# Nanobody variants against Holliday junction resolvase

Target, Holliday junction resolvase: MKLKIEIEGIPPSVNHAYRKRGNGYGMYMTATAREFKEYVHYLAVKAMRKAKWTRLPNDKSFYKMKVYFYFKNRRHPDPNNLLKILIDALEGVVFENDRNIDIETNSSITGENKTLVVFEK

Starting nanobody (each chain numbered sequentially): EVQLVESGGGLVQAGGSLRLSCAASGFDVVPYKMGWYRQAPGKQRVVVASISMYGKTDYPDSVKGRFTISRDNAKNTVYLQMNSLKPEDTAVYYCAKMNPDGGDYSKHWGQGTQVTVSS

The two are predicted to dock like this:
């Protein structure tokens, strides 16, 4: 059983998803990162309904999450920095806890920024 | 195909009001941040309103309090209510589907609608 989530664009890098507060103390999530997270959450809920997907439980199992990053060009962010926002958007929706998620990333340069997420159970 | 069609522009006296509409086809506006931009002759295209999928709005100071963006997701349509219009608001107004990741490379534009504010 597979769940596919097709995402226009790539997640904001964790390095650019947060800004220092003006007083020099603490961090906040940028509006761009927050809105991308909301967009992914919406797409995940829609995909789960279509596939009749039940949320992956917090248990002893590991569930495969395959992430495909498609980049516009060679000036892309480090793929390792793209996962935080994506995982946060899906936690509590597709899966209960990211402890149970075994993540495999694949990246390529295709001319257009896109993200595909596939879960298997 | 993605298509955005602006309407509702025209000639109006200073202090007057106009309501612009943006009909979207080929995609569902719901998950997207939508925006209104304008371009005056000889100037760059600039944002004048944006609205998130959950209804959070943003405006530059030059139009804040005078312009109101809204969306009707059932009609797949975005609106710009413009009140207290000034000659400086004269421009071509464009509706845009904004990129979910904040980039410019896949942003889509309509054809634009002319707004002319006479003194």
């Amino acid at each position: 059983m597979k769940l596919k989530i097709e995402i226009e664009g790539i997640p904001p890098s964790v390095n650019h998803a947060y800004r220092k507060r003006g007083n020099g103390y603490g961090m906040y999530m940028t509006a761009t990162a927050r809105e991308f997270k909301e967009y992914v959450h919406y797409l995940a809920v829609k995909a789960m309904r279509k596939a009749k997907w039940t949320r992956l439980p917090n248990d002893k199992s590991f569930y495969k999450m395959k992430v495909y990053f498609y980049f516009k060009n060679r000036r892309h962010p480090d793929p390792n920095n793209l996962l935080k926002i994506l995982i946060d958007a899906l936690e509590g929706v597709v899966f209960e806890n990211d402890r149970n998620i075994d993540i495999e990333t694949n990246s390529s340069i295709t001319g257009e920024n896109k993200t595909l997420v596939v879960f298997e159970k | 195909e993605v298509q955005l069609v602006e309407s509702g522009g025209g000639l109006v006296q200073a202090g007057g009001s106009l309501r612009l509409s943006c009909a979207a086809s080929g995609f569902d506006v719901v998950p997207y941040k939508m925006g209104w931009y304008r371009q005056a002759p000889g100037k760059q295209r600039v944002v004048v309103a944006s609205i998130s999928m959950y209804g959070k709005t943003d405006y530059p100071d030059s139009v804040k309090g005078r312009f109101t963006i809204s969306r009707d997701n059932a009609k797949n349509t975005v609106y710009l209510q413009m009140n207290s219009l000034k000659p400086e608001d004269t421009a071509v107004y464009y509706c845009a589907k904004m990129n979910p990741d904040g980039g410019d490379y896949s942003k889509h534009w309509g054809q634009g609608t002319q707004v002319t504010v006479s003194s």

All structures and binding effects were predicted by computer, not measured.

## Round 1

The nanobody swaps were Val29 to Phe in CDR1, and Met53 to Phe and Tyr54 to Lys in CDR2. Val29 had no stable contact, Met53 lay against target Glu38 and Tyr42, and Tyr54 against Glu38.

Summary of the prediction: a large improvement, making this variant the parent. Phe53 kept only Glu38, while Phe29 and Lys54 had no lasting partners. The gain may have come from a shift in pose, which brought binder Asp28 against target Tyr42 and into a salt bridge with Lys46.

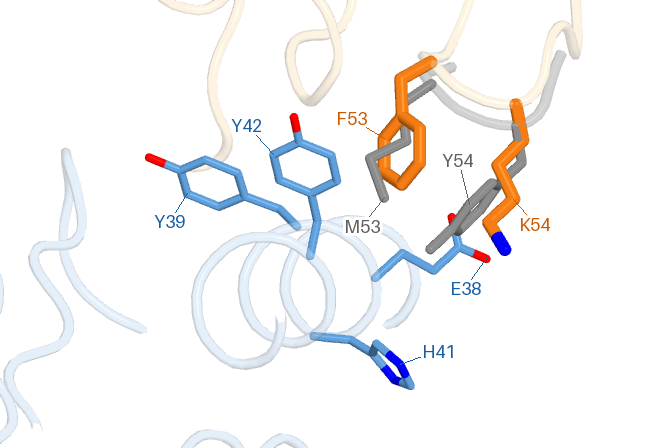
Met53 to Phe and Tyr54 to Lys (old gray, new orange) near target Glu38 and Tyr42 (blue). Each close-up shows one of several predicted models, with close polar atoms joined by dashes; the description keeps to bonds found in a majority of the models.

## Round 2

CDR3 received Met98 to Arg, Asp101 to Phe and Gly103 to Ile. Asp101 had hydrogen-bonded to target Asn113 and the Ile10 backbone; the other two contributed little contact.

The variant seemed, in the model, to bind less strongly than the parent. Phe101 reached target Phe36 and Tyr39, while Arg98 and Ile103 found no partner. Both hydrogen bonds disappeared, as did one from binder Gly102 to Ile10, and aromatic packing apparently could not compensate.

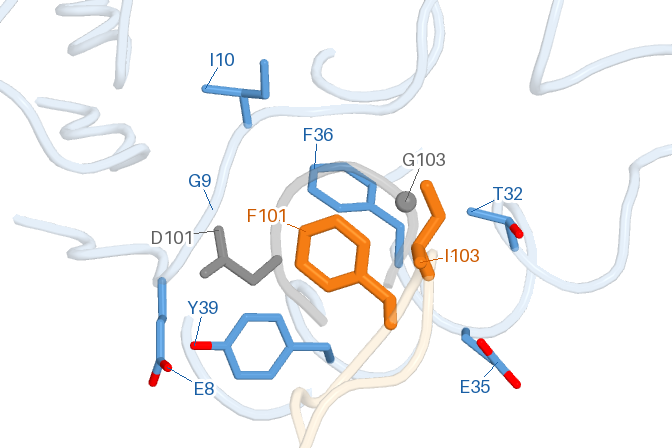
Asp101 to Phe and Gly103 to Ile near target Ile10, Phe36 and Tyr39, with the parent overlaid on the new pose.

## Round 3

CDR1 received Asp28 to Glu, Pro31 to Asn and Tyr32 to Ala. On the target, Asp28 had engaged Tyr42 and Lys46, Pro31 had met Tyr42, and Tyr32 had spanned Glu8 and Tyr39.

Computed for these swaps: much weaker binding. The pose moved, and although Asn31 hydrogen-bonded to Lys46, Glu28 and Ala32 disengaged. Losing both a salt bridge and the tyrosine's contacts probably loosened the loop's hold.

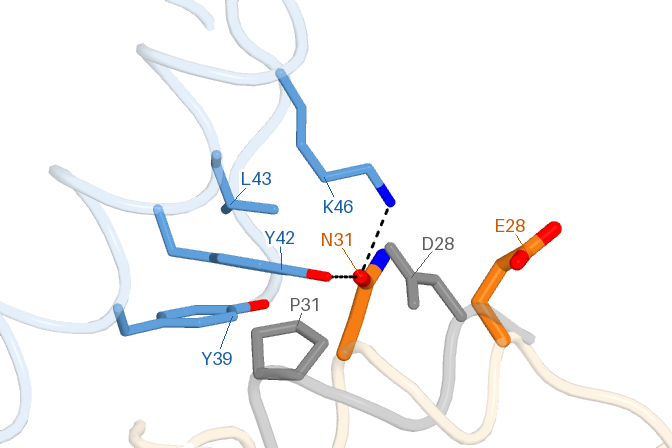
Pro31 to Asn and Asp28 to Glu near target Tyr42 and Lys46.

## Round 4

The swaps were Asp28 to Ile, Pro31 to Leu and Pro100 to Arg. Asp28 had paired with target Lys46, Pro31 had rested on target Tyr42, and Pro100 on target Phe36 and Tyr39.

By the model's reckoning, this was a far weaker binder than the parent. It could not be placed reliably on the target, so no new contacts were available to explain the drop.

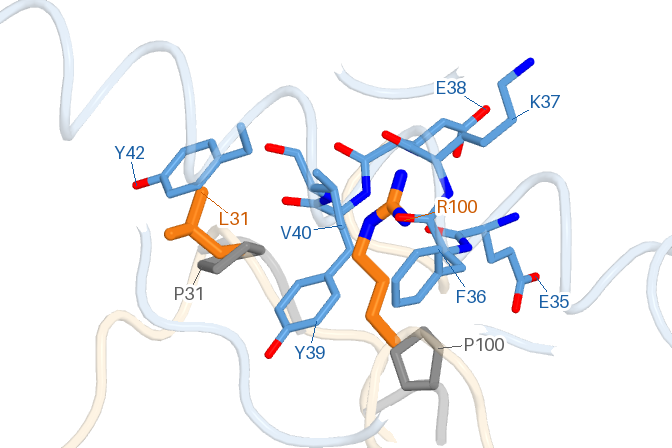
Pro100 to Arg and Pro31 to Leu, overlaid on the parent's pose, near target Phe36, Tyr39 and Tyr42.

## Round 5

CDR2 received Phe53 to Met and Lys56 to Arg. Phe53 had leaned on target Glu38, and Lys56 had no regular partner.

Given these swaps, the model expected improved binding, and the variant became the parent. Met53 touched both Glu38 and target Tyr42. Arg56 formed salt bridges with target Glu35 and Glu38, despite lying near the target's positive Arg34. Its broad guanidinium group plausibly suited this acidic helix face, though flexible methionine may have shared the credit.

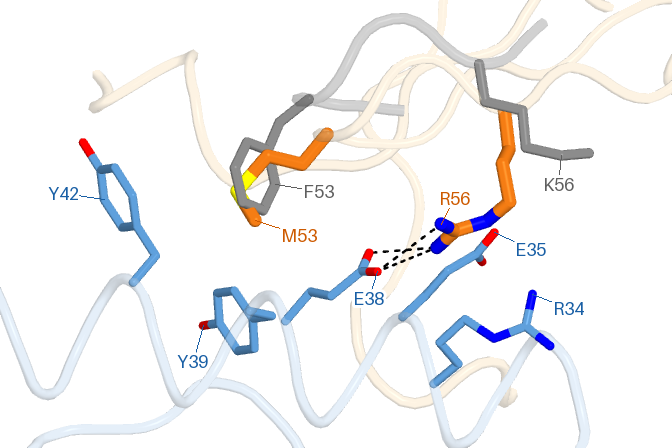
Phe53 to Met and Lys56 to Arg near target Arg34, Glu35, Glu38 and Tyr42.

## Round 6

The swaps were Met53 to Ile, Lys54 to Gly and Asp101 to Tyr. Met53 had touched target Glu38 and Tyr42, and Lys54 had touched Glu38. Asp101 had contacted target Gly9, Phe36 and the Ile10 backbone.

The change seemed to hurt predicted binding. Ile53 kept its partners, Gly54 only grazed Glu38, and Tyr101 hydrogen-bonded to the target backbone at Glu8 and Ile10. However, binder Lys97 lost its salt bridge to Glu8, possibly a cost of accommodating the ring.

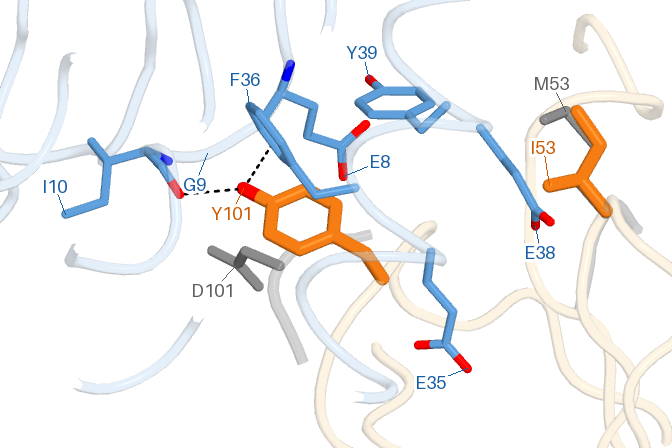
Asp101 to Tyr and Met53 to Ile near target Glu8, Ile10 and Glu38, with the parent overlaid on the new pose.

## Round 7

CDR1 received Val30 to Pro, Pro31 to Leu and Tyr32 to Glu. Together the old residues had covered target Tyr39 and Tyr42, with Tyr32 hydrogen-bonded to target Glu8.

Summary of the prediction: a large setback. No dependable pose emerged, so any explanation was tentative. The swaps may have distorted the loop while bringing a negative charge near Glu8.

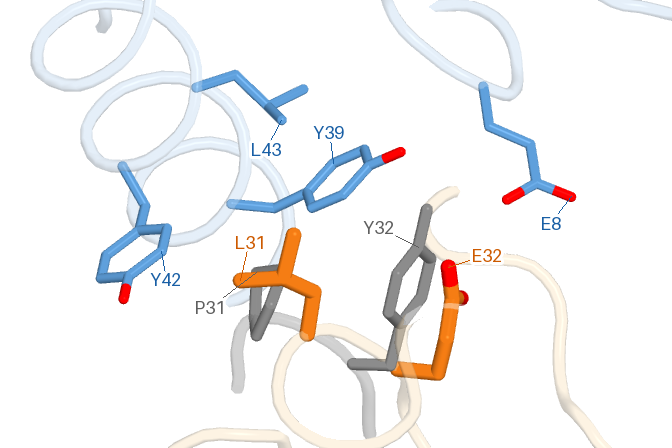
Pro31 to Leu and Tyr32 to Glu near target Glu8, Tyr39 and Tyr42.

## Round 8

CDR3 received Lys97 to Arg, Asn99 to Thr and Asp104 to Tyr. Lys97 and Asp104 had formed salt bridges with target Glu8 and Lys72, respectively; Asn99 had no stable contact.

The modelled variant seemed to bind more strongly than the parent, and replaced it. Arg97 kept the Glu8 bridge, while Thr99 hydrogen-bonded to Glu8 and lay against target Tyr39. Tyr104 settled on target Ile10, and binder Tyr105 gained a hydrogen bond to target Glu35. Together these probably outweighed the lost Lys72 bridge.

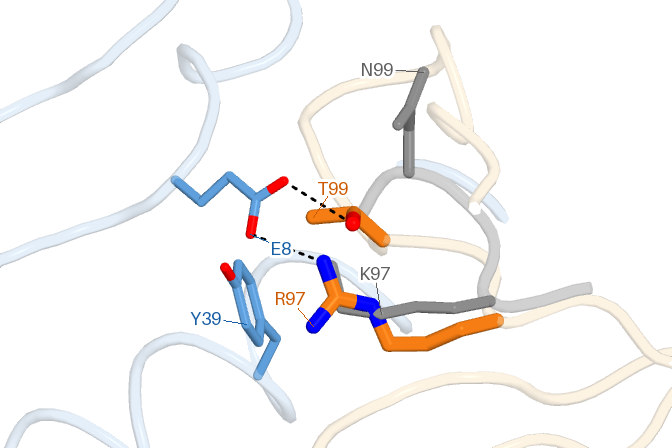
Asn99 to Thr and Lys97 to Arg near target Glu8 and Tyr39.

## Round 9

The swaps were Tyr32 to Asn, Arg56 to Lys and Asp101 to Asn. Tyr32 had hydrogen-bonded to target Glu8, Arg56 had bridged to target Glu38, and Asp101 only skimmed the surface in this parent.

Computed for this set: weaker binding. Asn101 hydrogen-bonded to target Asn113 and the Ile10 backbone, but Asn32 lost contact and Lys56 sat near target Arg34 without a salt bridge. Releasing both glutamates was the likely cost.

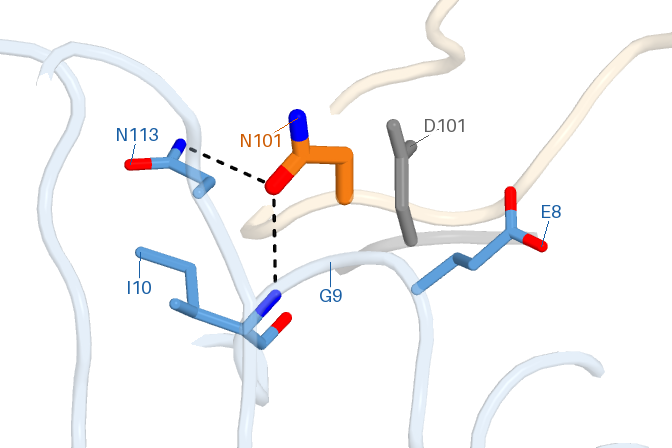
Asp101 to Asn near target Gly9, Ile10 and Asn113.

## Round 10

CDR3 received Arg97 to Leu and Tyr105 to Phe. Arg97 had paired with target Glu8, and Tyr105 had hydrogen-bonded to target Glu35.

By the model's reckoning, this was a weaker binder than the parent. Leu97 lost contact, Phe105 rested on target Thr32 and Glu35, and binder Lys33 lost its Glu35 salt bridge. Removing a charge and a hydroxyl probably left both carboxylates short of polar partners.

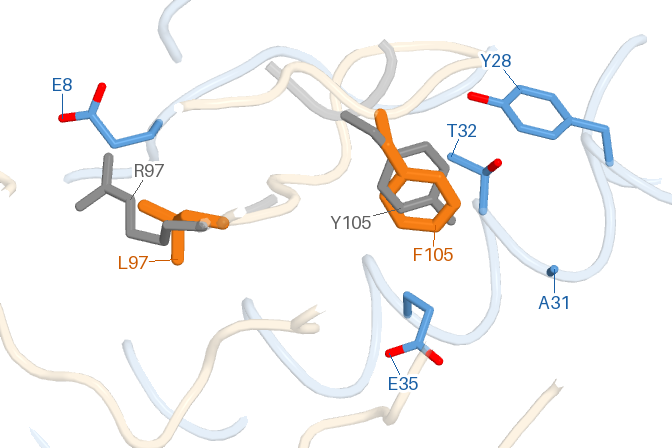
Tyr105 to Phe and Arg97 to Leu near target Glu8, Thr32 and Glu35.

## Round 11

The swaps were Lys33 to Asn, Pro100 to Val and Tyr105 to Lys. All three had met target Glu35, by salt bridge, packing and hydrogen bond, respectively. Pro100 had also touched target Tyr39.

Given these swaps, the model expected diminished binding. Each replacement still reached Glu35, Lys105 through a salt bridge. Yet neither Val100 nor binder Thr99 lay against Tyr39, suggesting that proline had helped seat the loop there.

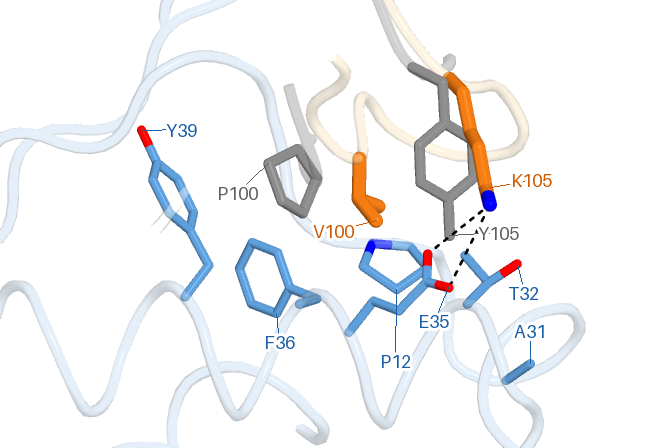
Pro100 to Val and Tyr105 to Lys near target Thr32, Glu35 and Tyr39.

## Round 12

The swaps were Pro31 to Leu, Ser52 to Arg and Gly103 to His. Pro31 had rested on target Tyr39 and Tyr42, while Ser52 and Gly103 had brushed target Glu35 and Thr32, respectively.

The change seemed to hurt predicted binding badly. His103 hydrogen-bonded to target His16, but Leu31 left Tyr39, and binder Asp28 and Val30 left Tyr42. Arg52 approached target Arg34. Disrupted CDR1 packing and charge repulsion may both have contributed.

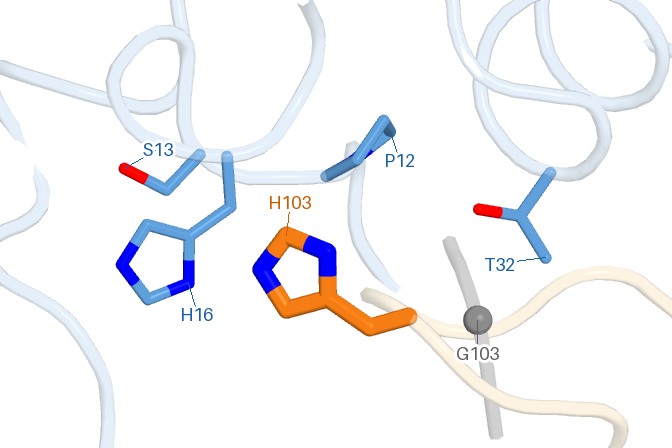
Gly103 to His near target Pro12, Ser13 and His16.

## Round 13

The swaps were Lys33 to Gly and Met53 to Ile. Lys33 had formed a salt bridge with target Glu35, and Met53 had spanned target Glu38 and Tyr42.

Summary of the prediction: a setback. Gly33 had no side chain to reach Glu35, and Ile53 kept only Glu38. Either loss could have mattered, although isoleucine had reached Tyr42 in round 6.

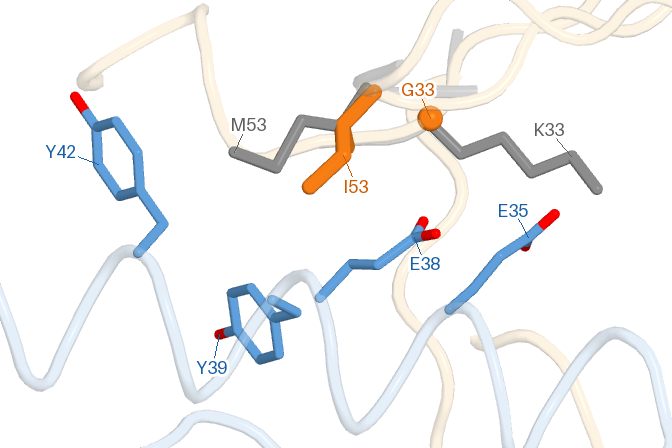
Met53 to Ile and Lys33 to Gly near target Glu35, Glu38 and Tyr42.

## Round 14

The swaps were Ser52 to Asp, Pro100 to Gly and Tyr105 to Arg. Ser52 had grazed target Glu35, Tyr105 had hydrogen-bonded to it, and Pro100 had lain against it and target Tyr39.

The modelled variant seemed to bind far less strongly than the parent. In a shifted pose, Asp52 faced target Glu35 and Glu38, Gly100 lost contact, and Arg105 moved to target Glu8 and Tyr39. Repulsion between acids and a floppier CDR3 were plausible causes.

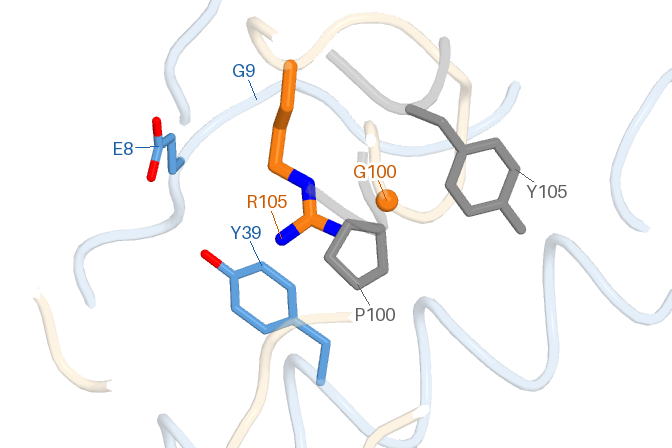
Tyr105 to Arg and Pro100 to Gly near target Glu8 and Tyr39, with the parent overlaid on the new pose.

## Round 15

The swaps were Asp28 to Glu, Met53 to Arg and Gly102 to Met. Asp28 had engaged target Tyr42 and Lys46, Met53 had touched target Glu38 and Tyr42, and Gly102 had skimmed the target loop around Ile10.

Computed for this combination: weaker binding. Glu28 and Arg53 kept the same partners, and Met102 added packing on target Ile10 and Pro77, plus hydrogen bonds through its backbone. The contacts did not explain the decline.

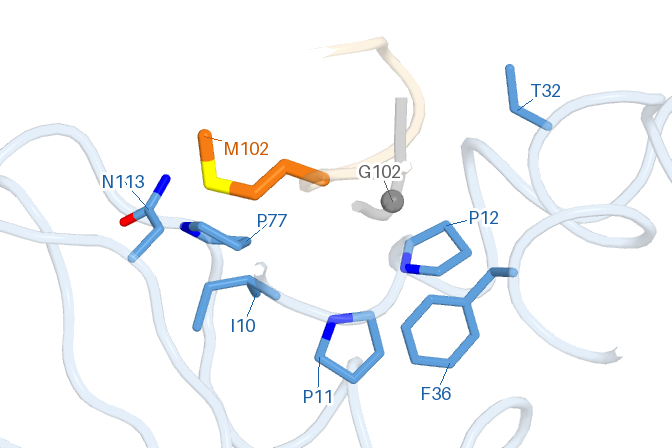
Gly102 to Met near target Ile10, Pro12 and Pro77.

## Round 16

The swaps were Pro31 to Tyr, Thr99 to Leu and Pro100 to Met. All three had pressed against target Tyr39, and Thr99 had also hydrogen-bonded to target Glu8.

By the model's reckoning, this was a far weaker binder than the parent. None of the replacements kept Tyr39, and Leu99 touched Glu8 without a hydrogen bond. Tyr31 met target Tyr42, but binder Val30 lost it. The larger side chains probably fitted this surface poorly.

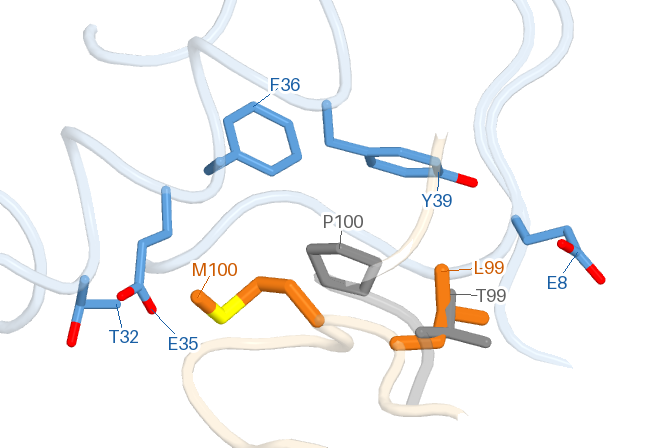
Pro100 to Met and Thr99 to Leu near target Glu8, Glu35 and Tyr39.

## Round 17

The swaps were Asp28 to Leu, Arg56 to Asn and Gly102 to Ser. Asp28 and Arg56 had formed salt bridges with target Lys46 and Glu38, respectively; Gly102 had brushed target Ile10.

Given these swaps, the model expected diminished binding. Leu28 lay against target Tyr42 and Lys46, while Asn56 disengaged. Ser102 made a backbone hydrogen bond with Ile10, and binder Lys54 took over the Glu38 bridge, apparently too little to replace the original charge pairs.

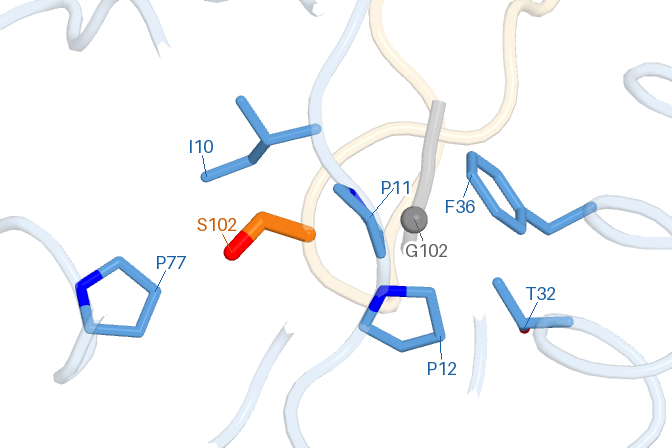
Gly102 to Ser near target Ile10, Pro11 and Pro12.

## The best design

The round 8 variant ranked highest, with far better predicted binding than the start. It carried Val29 to Phe, Tyr54 to Lys, Lys56 to Arg, Lys97 to Arg, Asn99 to Thr and Asp104 to Tyr, and its interface was modelled with confidence.

Final nanobody: EVQLVESGGGLVQAGGSLRLSCAASGFDFVPYKMGWYRQAPGKQRVVVASISMKGRTDYPDSVKGRFTISRDNAKNTVYLQMNSLKPEDTAVYYCARMTPDGGYYSKHWGQGTQVTVSS

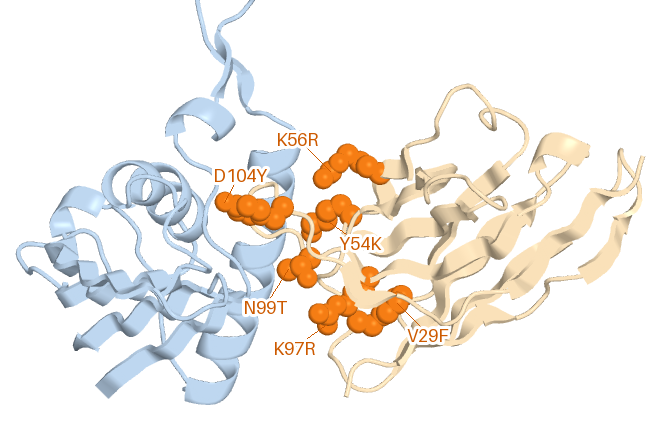
The final complex, with the target pale blue, the binder pale orange and side chains differing from the start as orange spheres.

## What the target wants from a binder

Because swaps came in groups, preferences at single positions remained inferences.

The predictions favored polar partners for the target's glutamates. Binder Arg97, Thr99 and Tyr32 served Glu8 on a strand. On the helix, binder Lys33 and Tyr105 served Glu35, and binder Arg56 served Glu38. Farther along, an acid at binder position 28 complemented target Lys46.

Against target Tyr39 and Tyr42, they favored nonpolar packing from compact Val30, Pro31 and Pro100 and flexible Met53. Every variant that replaced binder Pro31 fared far worse, and all that replaced Pro100 or Asp101 lost ground.

They disfavored combinations that put a charge at binder position 52, added bulk at 101 to 103, or stripped the glutamates of their partners. Extra contacts at the CDR3 tip did not make up for losing the helix packing or established salt bridges.